User: A lone tryptophan sits in a loop at this site on the excisionase of transposon Tn916, from Streptococcus agalactiae serotype V. How does my antibody Fv meet the surface around it?

Target: MKQTDIPIWERYTLTIEEASKYFRIGENKLRRLAEENKNANWLIMNGNRIQIKRKQFEKIIDTLDAI

Starting Fv: VH: EVQLVQSGAEVKKPGASVKVSCKASGYTDEKDIDHWVRQAPGQGLEWIGGIVANLQLIKYRQKFQGRVTMTADTSTSTVYMELSSLRSEDTAVYYCARSLYDRYIRRPSFYLEVWGQGTLVTVSS VL: DVQVTQSPSSLSASVGDRVTITCRSSQSLSDRKARERLSWYLHKPGKAPQLLIYEASKRASGVPDRFSGSGSGTDFTLTISSLQPEDFATYYCMQVDDGTYTFGQGTKVEIK

Predicted starting complex, target first:
Amino acid sequence: MKQTDIPIWERYTLTIEEASKYFRIGENKLRRLAEENKNANWLIMNGNRIQIKRKQFEKIIDTLDAI
Amino acid sequence: EVQLVQSGAEVKKPGASVKVSCKASGYTDEKDIDHWVRQAPGQGLEWIGGIVANLQLIKYRQKFQGRVTMTADTSTSTVYMELSSLRSEDTAVYYCARSLYDRYIRRPSFYLEVWGQGTLVTVSS
Amino acid sequence: DVQVTQSPSSLSASVGDRVTITCRSSQSLSDRKARERLSWYLHKPGKAPQLLIYEASKRASGVPDRFSGSGSGTDFTLTISSLQPEDFATYYCMQVDDGTYTFGQGTKVEIK
Repeated sequence: MKQTDIPIWERYTLTIEEASKYFRIGENKLRRLAEENKNANWLIMNGNRIQIKRKQFEKIIDTLDAI
Repeated sequence: EVQLVQSGAEVKKPGASVKVSCKASGYTDEKDIDHWVRQAPGQGLEWIGGIVANLQLIKYRQKFQGRVTMTADTSTSTVYMELSSLRSEDTAVYYCARSLYDRYIRRPSFYLEVWGQGTLVTVSS
Repeated sequence: DVQVTQSPSSLSASVGDRVTITCRSSQSLSDRKARERLSWYLHKPGKAPQLLIYEASKRASGVPDRFSGSGSGTDFTLTISSLQPEDFATYYCMQVDDGTYTFGQGTKVEIK
């Protein structure tokens, strides 16, 4: 099994920490959004961890002036 | 022209929940922002939260987080706000309001352009 | 949360008077395109609020030109150049910061 070193901008799912770096949004803000939106299509559970679907969250950023 | 029509007045006991509906008619966009705002007697307007149905994105004012749930039914153009663990200070007129998506700039506005008629929720023992 | 303070809390005026209401934010509301994330609303008892001014200075559709807004950054003003009988109401500014919407406490304009 190859160890993948996929750049953040090419990953399908991001951890909260990775999404914070990529979107430049604070980790605490992202956790609150995830808690408020547990069933949203831009989130996925990976085991016990919530991850963000990068491309779907990009659509949110592209559409809104503020998050 | 968009019009917002809300469900009727409610009387609740402390500790109960209330669910208020807001139905849009006319041309609507799922990228509009649907807001809830309330006014308690003798008080000013207070924003509760908003939902963008197309993006499946909800944001609540922190004060209400944990007690409020907003949902949308796009097939009926209706949004809902449910407030739980009601207290007497939750007695207020609850308004829905909408920030319209502008297809030209491809963004919703940041102002509340269209308002529902209001729903009085009374919490009394 | 960004704080928004309106002044005065109330005022008494006569028909024909010029009325000025101010709104101050604890942080700048200007975006990078010089758009101001502040709007003004009129509210009468028993009726829904009504949008008057958006982006600090732009009148909403159907709003008479006696209503004007000005200001930028942290300081904003709503002016009614010649008060009419229908203008006796409570006025609110509202700001948007960080995706959170905050109303000022309101200014009640009463007949003298």

Advisor: All structures and binding outcomes here are computed, not measured. Numbering is sequential along each chain, with HC for heavy and LC for light.

In CDR-H2, the backbone of HC Gln56 hydrogen-bonds to that tryptophan, target Trp42, while HC Leu55 and Leu57 rest against target Ile60. HC Arg107 and LC Arg35 form salt bridges with target Asp65, and LC Asp98 forms one with target Lys29.

User: Is HC Q56I/I58E/R107S predicted to be a stronger or weaker binder than this parent?

Advisor: Much weaker. In the parent, HC Gln56 hydrogen-bonds to the backbone of target Asn41, the HC Ile58 backbone bonds to target Asn37, and HC Arg107 engages target Asp65 and the Leu64 backbone. The variant cannot be placed reliably, so its contacts are unknown. Losing the glutamine amide and arginine charge may hurt, but no mutation is isolated. The parent stays.

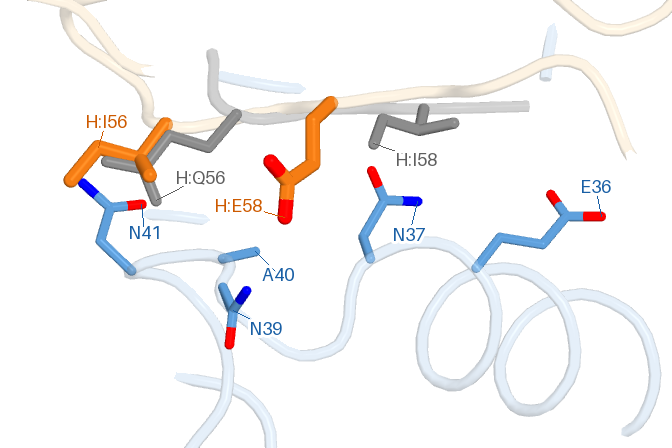
HC Q56I/I58E near target Glu36, Asn37 and Asn41, with old side chains gray, new ones orange and target residues blue. The close-ups each come from a single predicted structure, whose polar contacts are dashed; a bond that most other predictions lack is treated as absent in the text.

User: I'm deciding whether to order HC I58L. Should I expect better or worse binding?

Advisor: Neither; it's predicted to be about the same, so the parent stays. Both residues bond to target Asn37 through their backbone, which may explain the tolerance. Leucine also leans against Asn37, without evident benefit.

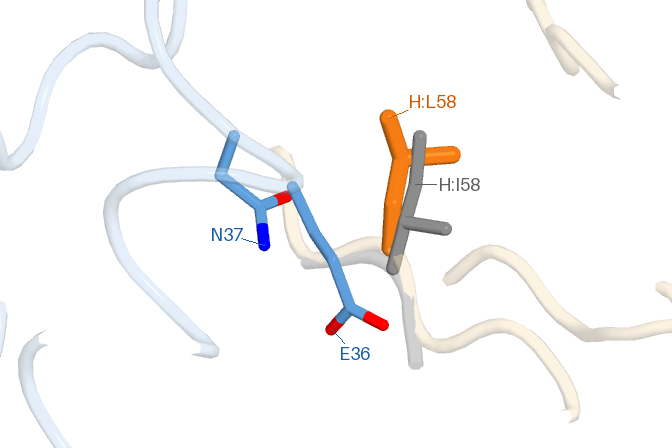
HC I58L beside target Glu36 and Asn37.

User: How does HC L57F affect the thermodynamic favourability of binding?

Advisor: It is predicted to rise sharply. Leucine contacts only target Ile60, whereas phenylalanine reaches target Leu33, Trp42, Ile60, Leu64 and Ile67. The larger, flat ring appears to fill a hydrophobic pocket, shielding more nonpolar surface from water. Nearby, the HC Tyr60 backbone gains a hydrogen bond to target Glu36. This design becomes the parent.

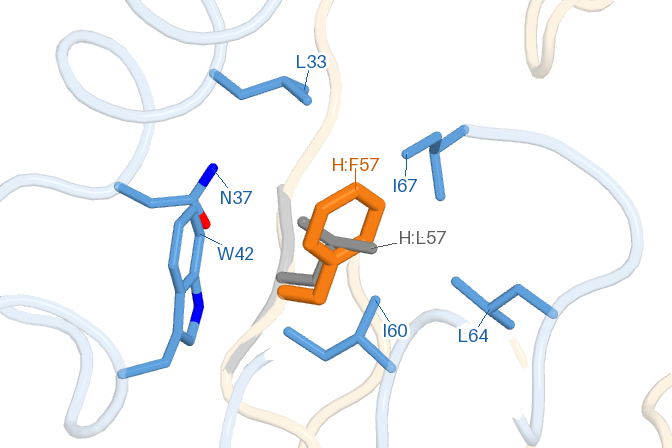
HC L57F among target Leu33, Trp42, Ile60, Leu64 and Ile67.

User: Is HC Q56E/L100A with LC A34G stronger or weaker than the parent?

Advisor: Weaker, by prediction, so it is dropped. Glutamate keeps glutamine's contacts with target Ala40, Asn41 and Trp42, and the other two positions have no lasting contact before or after. The contacts don't explain the decline. Partly burying a charge could be costly, but so could changes in loop support.

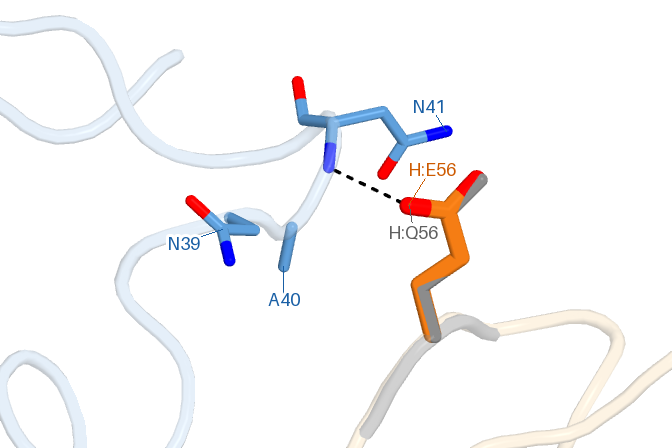
HC Q56E beside target Asn39, Ala40 and Asn41.

User: If I order LC E36S/L38T/T100V, should it bind better or worse?

Advisor: Better; predicted binding improves, and all three mutations carry forward. None of these CDR-L1 and CDR-L3 positions steadily touches the target in either design. Elsewhere, HC Lys59 shifts its packing from target Ile67 to Leu33. An indirect effect on loop shape is plausible, though no single mutation can take the credit.

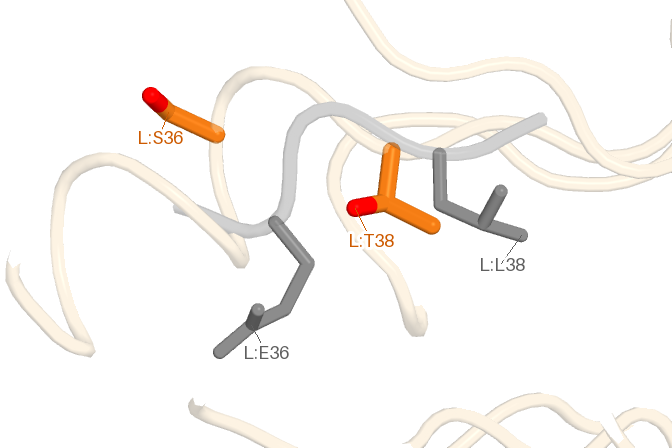
LC E36S/L38T, with no target residue close enough to draw.

User: What does HC L112F do to the favourability of binding?

Advisor: It is essentially unaffected in the prediction, and the parent stays. Neither residue at this CDR-H3 position holds a contact with the target, so the added ring presumably has no target surface to bury.

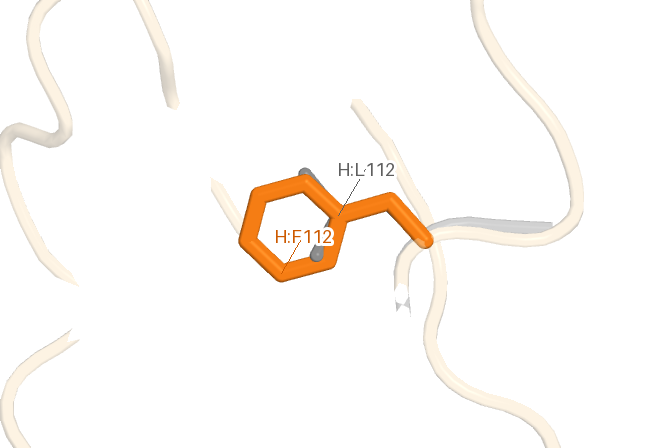
HC L112F, with no target residue near enough to show.

User: Is HC F57L a stronger or weaker binder than the parent?

Advisor: Far weaker, as modelled. Going back to leucine shrinks the ring's broad pocket contact to target Leu64 alone. HC Lys59 also loses its packing against target Leu33 and its bond to the target Ile67 backbone, suggesting that the ring helps seat its neighbours. Phenylalanine stays.

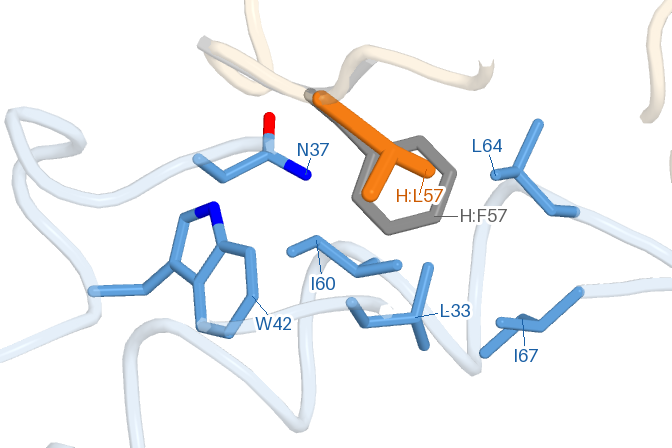
HC F57L among target Leu33, Trp42, Ile60, Leu64 and Ile67.

User: I'm considering HC L55F/I58K/P108L. Does it bind better or worse?

Advisor: Worse; predicted binding drops steeply, so the parent stands. At HC position 55, phenylalanine keeps target Ile60 and Thr63 but trades Leu64 for target Lys59. HC Pro108 lies against target Thr63 and Leu64, which its replacement only grazes. HC Lys58 keeps the backbone bond to target Asn37 and adds packing there. Poorer coverage of target Leu64 is a plausible cause, though the mutations' effects can't be separated.

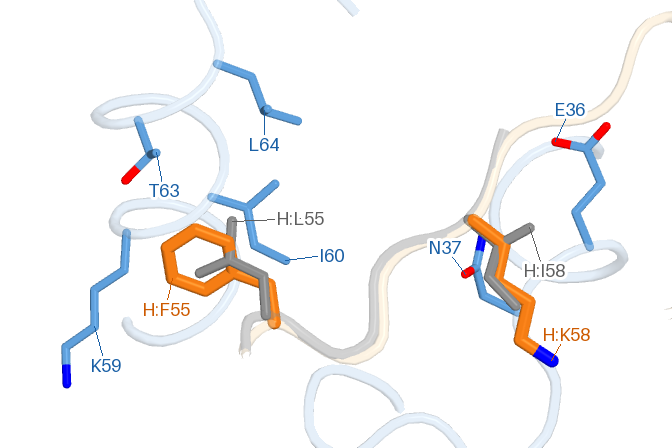
HC L55F/I58K near target Asn37, Lys59, Ile60, Thr63 and Leu64.

User: How is the favourability of binding affected by HC F110Y?

Advisor: It goes up in the prediction. This CDR-H3 phenylalanine only brushes target Leu64, Asp65 and Ala66. Tyrosine hydrogen-bonds to Asp65 and settles against Ala66. Its hydroxyl probably suits this polar edge by offering a donor to the acidic residue. The design becomes the parent.

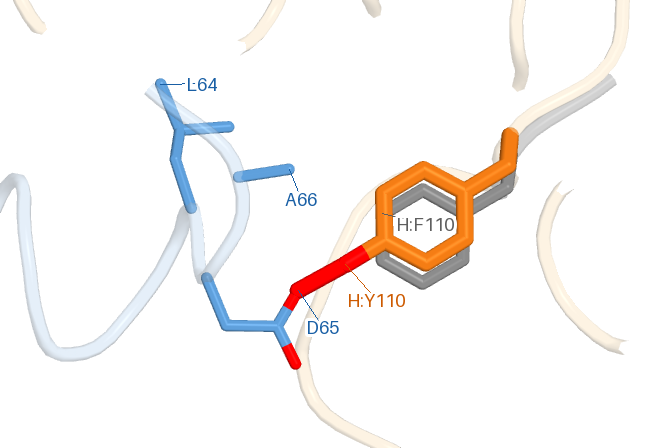
HC F110Y beside target Leu64, Asp65 and Ala66.

User: Does HC I33F/V52M/Q56V make a stronger or weaker binder?

Advisor: A much weaker one is predicted, and it is set aside. HC Phe33, in CDR-H1, newly reaches target Leu64, and HC Met52 adds target Thr63 to valine's Leu64 contact. But HC Val56 loses glutamine's packing and hydrogen bond with target Asn41. HC Leu55 also leaves target Leu64, while HC Tyr110 and LC Arg37 lose their bonds to target Asp65. The added bulk may displace useful contacts, compounding the missing amide.

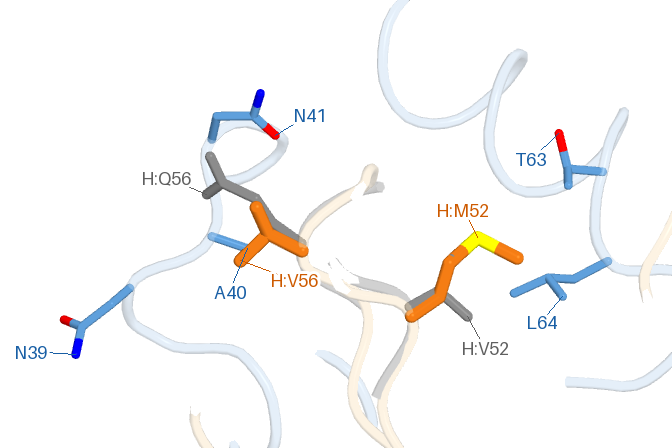
HC V52M/Q56V near target Ala40, Asn41, Thr63 and Leu64.

User: Would ordering HC F57L on the current parent get me better or worse binding?

Advisor: Far worse; computed binding again falls. Leucine now touches only target Ile60, giving up Leu33, Trp42, Leu64 and Ile67. Having HC Tyr110 apparently cannot make up for an underfilled pocket, so HC Phe57 remains.

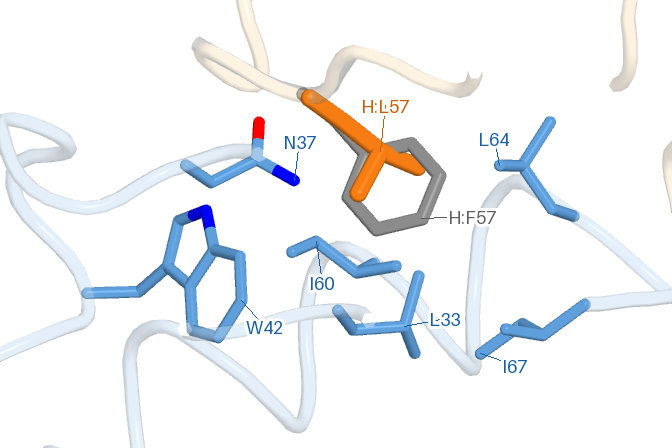
HC F57L with target Leu33, Trp42, Ile60, Leu64 and Ile67.

User: How does the favourability of binding respond to HC Q56L?

Advisor: It is predicted to fall a long way. Leucine still lies against target Ala40 and Asn41, and its backbone still bonds to target Trp42. However, it has no amide to bond with the Asn41 backbone. As a lone mutation, this is the clearest sign that the position needs polar chemistry as well as shape. Glutamine stays.

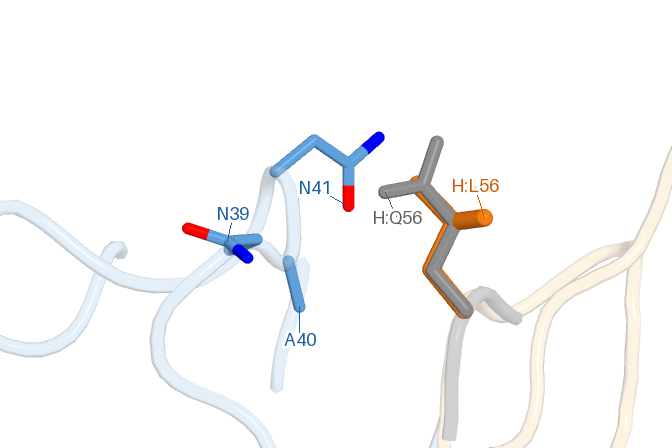
HC Q56L beside target Asn39, Ala40 and Asn41.

User: Is HC L55M stronger or weaker than the parent?

Advisor: Much weaker in the prediction, so it isn't kept. Methionine retains leucine's contacts with target Lys59, Ile60 and Thr63 but misses Leu64, as phenylalanine does here. Leucine's branched shape seems to fit this patch in a way that hydrophobicity alone cannot replace.

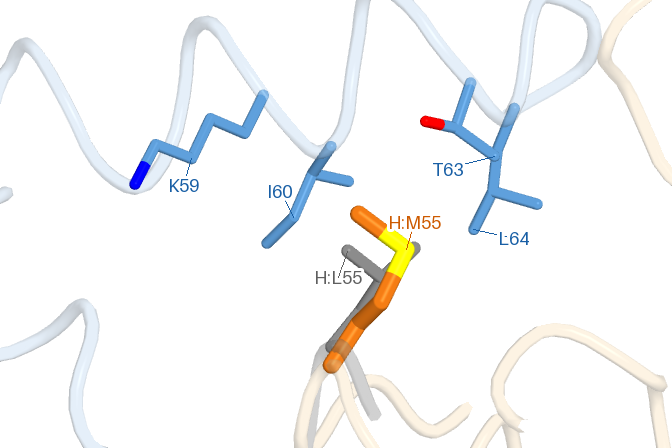
HC L55M against target Lys59, Ile60, Thr63 and Leu64.

User: I'm weighing an order for LC G99Y. Does it bind better or worse?

Advisor: Slightly better, as predicted, and it carries forward. This CDR-L3 glycine hardly reaches target Ala66 and Ile67, whereas tyrosine rests on target Leu64 and Ala66 and hydrogen-bonds to Asp65. Meanwhile, HC Val52 loses target Leu64 and HC Tyr110 loses Ala66. That exchange of contacts may be why the gain is small.

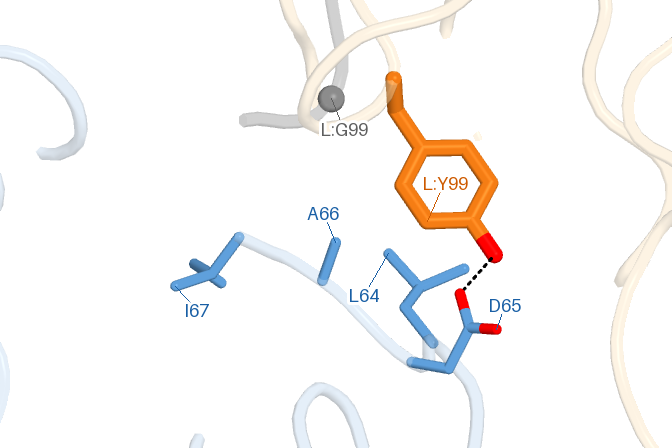
LC G99Y beside target Leu64, Asp65, Ala66 and Ile67.

User: Which design is best overall, and what does this target want?

Advisor: The best combines HC L57F/F110Y with LC E36S/L38T/G99Y/T100V. It is predicted to bind far better than the start, with a confidently modelled interface.

Final Fv: VH: EVQLVQSGAEVKKPGASVKVSCKASGYTDEKDIDHWVRQAPGQGLEWIGGIVANLQFIKYRQKFQGRVTMTADTSTSTVYMELSSLRSEDTAVYYCARSLYDRYIRRPSYYLEVWGQGTLVTVSS VL: DVQVTQSPSSLSASVGDRVTITCRSSQSLSDRKARSRTSWYLHKPGKAPQLLIYEASKRASGVPDRFSGSGSGTDFTLTISSLQPEDFATYYCMQVDDYVYTFGQGTKVEIK

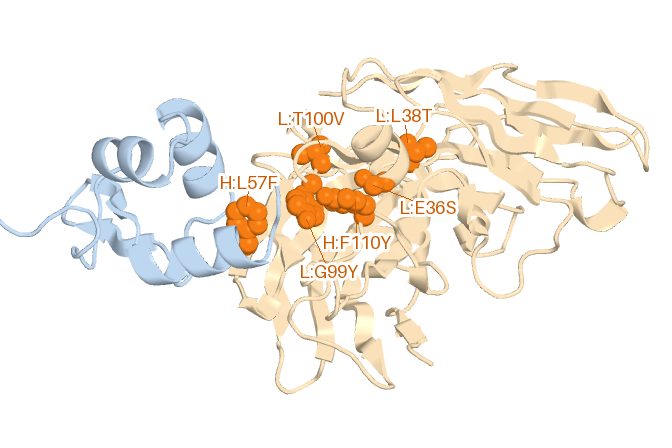
The final complex, with the target pale blue, the binder pale orange and side chains that differ from the start as orange spheres.

The predictions favor an interface anchored by three neighbouring CDR-H2 residues: branched HC Leu55 reaching target Leu64, the neutral amide of HC Gln56 bonding to the target Asn41 backbone, and aromatic HC Phe57 filling the pocket beside target Trp42. At the edge, they favor tyrosines at HC position 110 and, more modestly, LC position 99, both bonding to target Asp65. The salt bridges from HC Arg107 to target Asp65 and LC Asp98 to target Lys29 persist, though neither is tested alone, and light-chain changes outside the contacts can help as a group.

They argue against shrinking HC Phe57 to leucine, making HC position 56 hydrophobic, or swapping HC Leu55 for a side chain that misses target Leu64. Extra bulk appears to pay where it fills open space at the interface and leaves these anchors in place.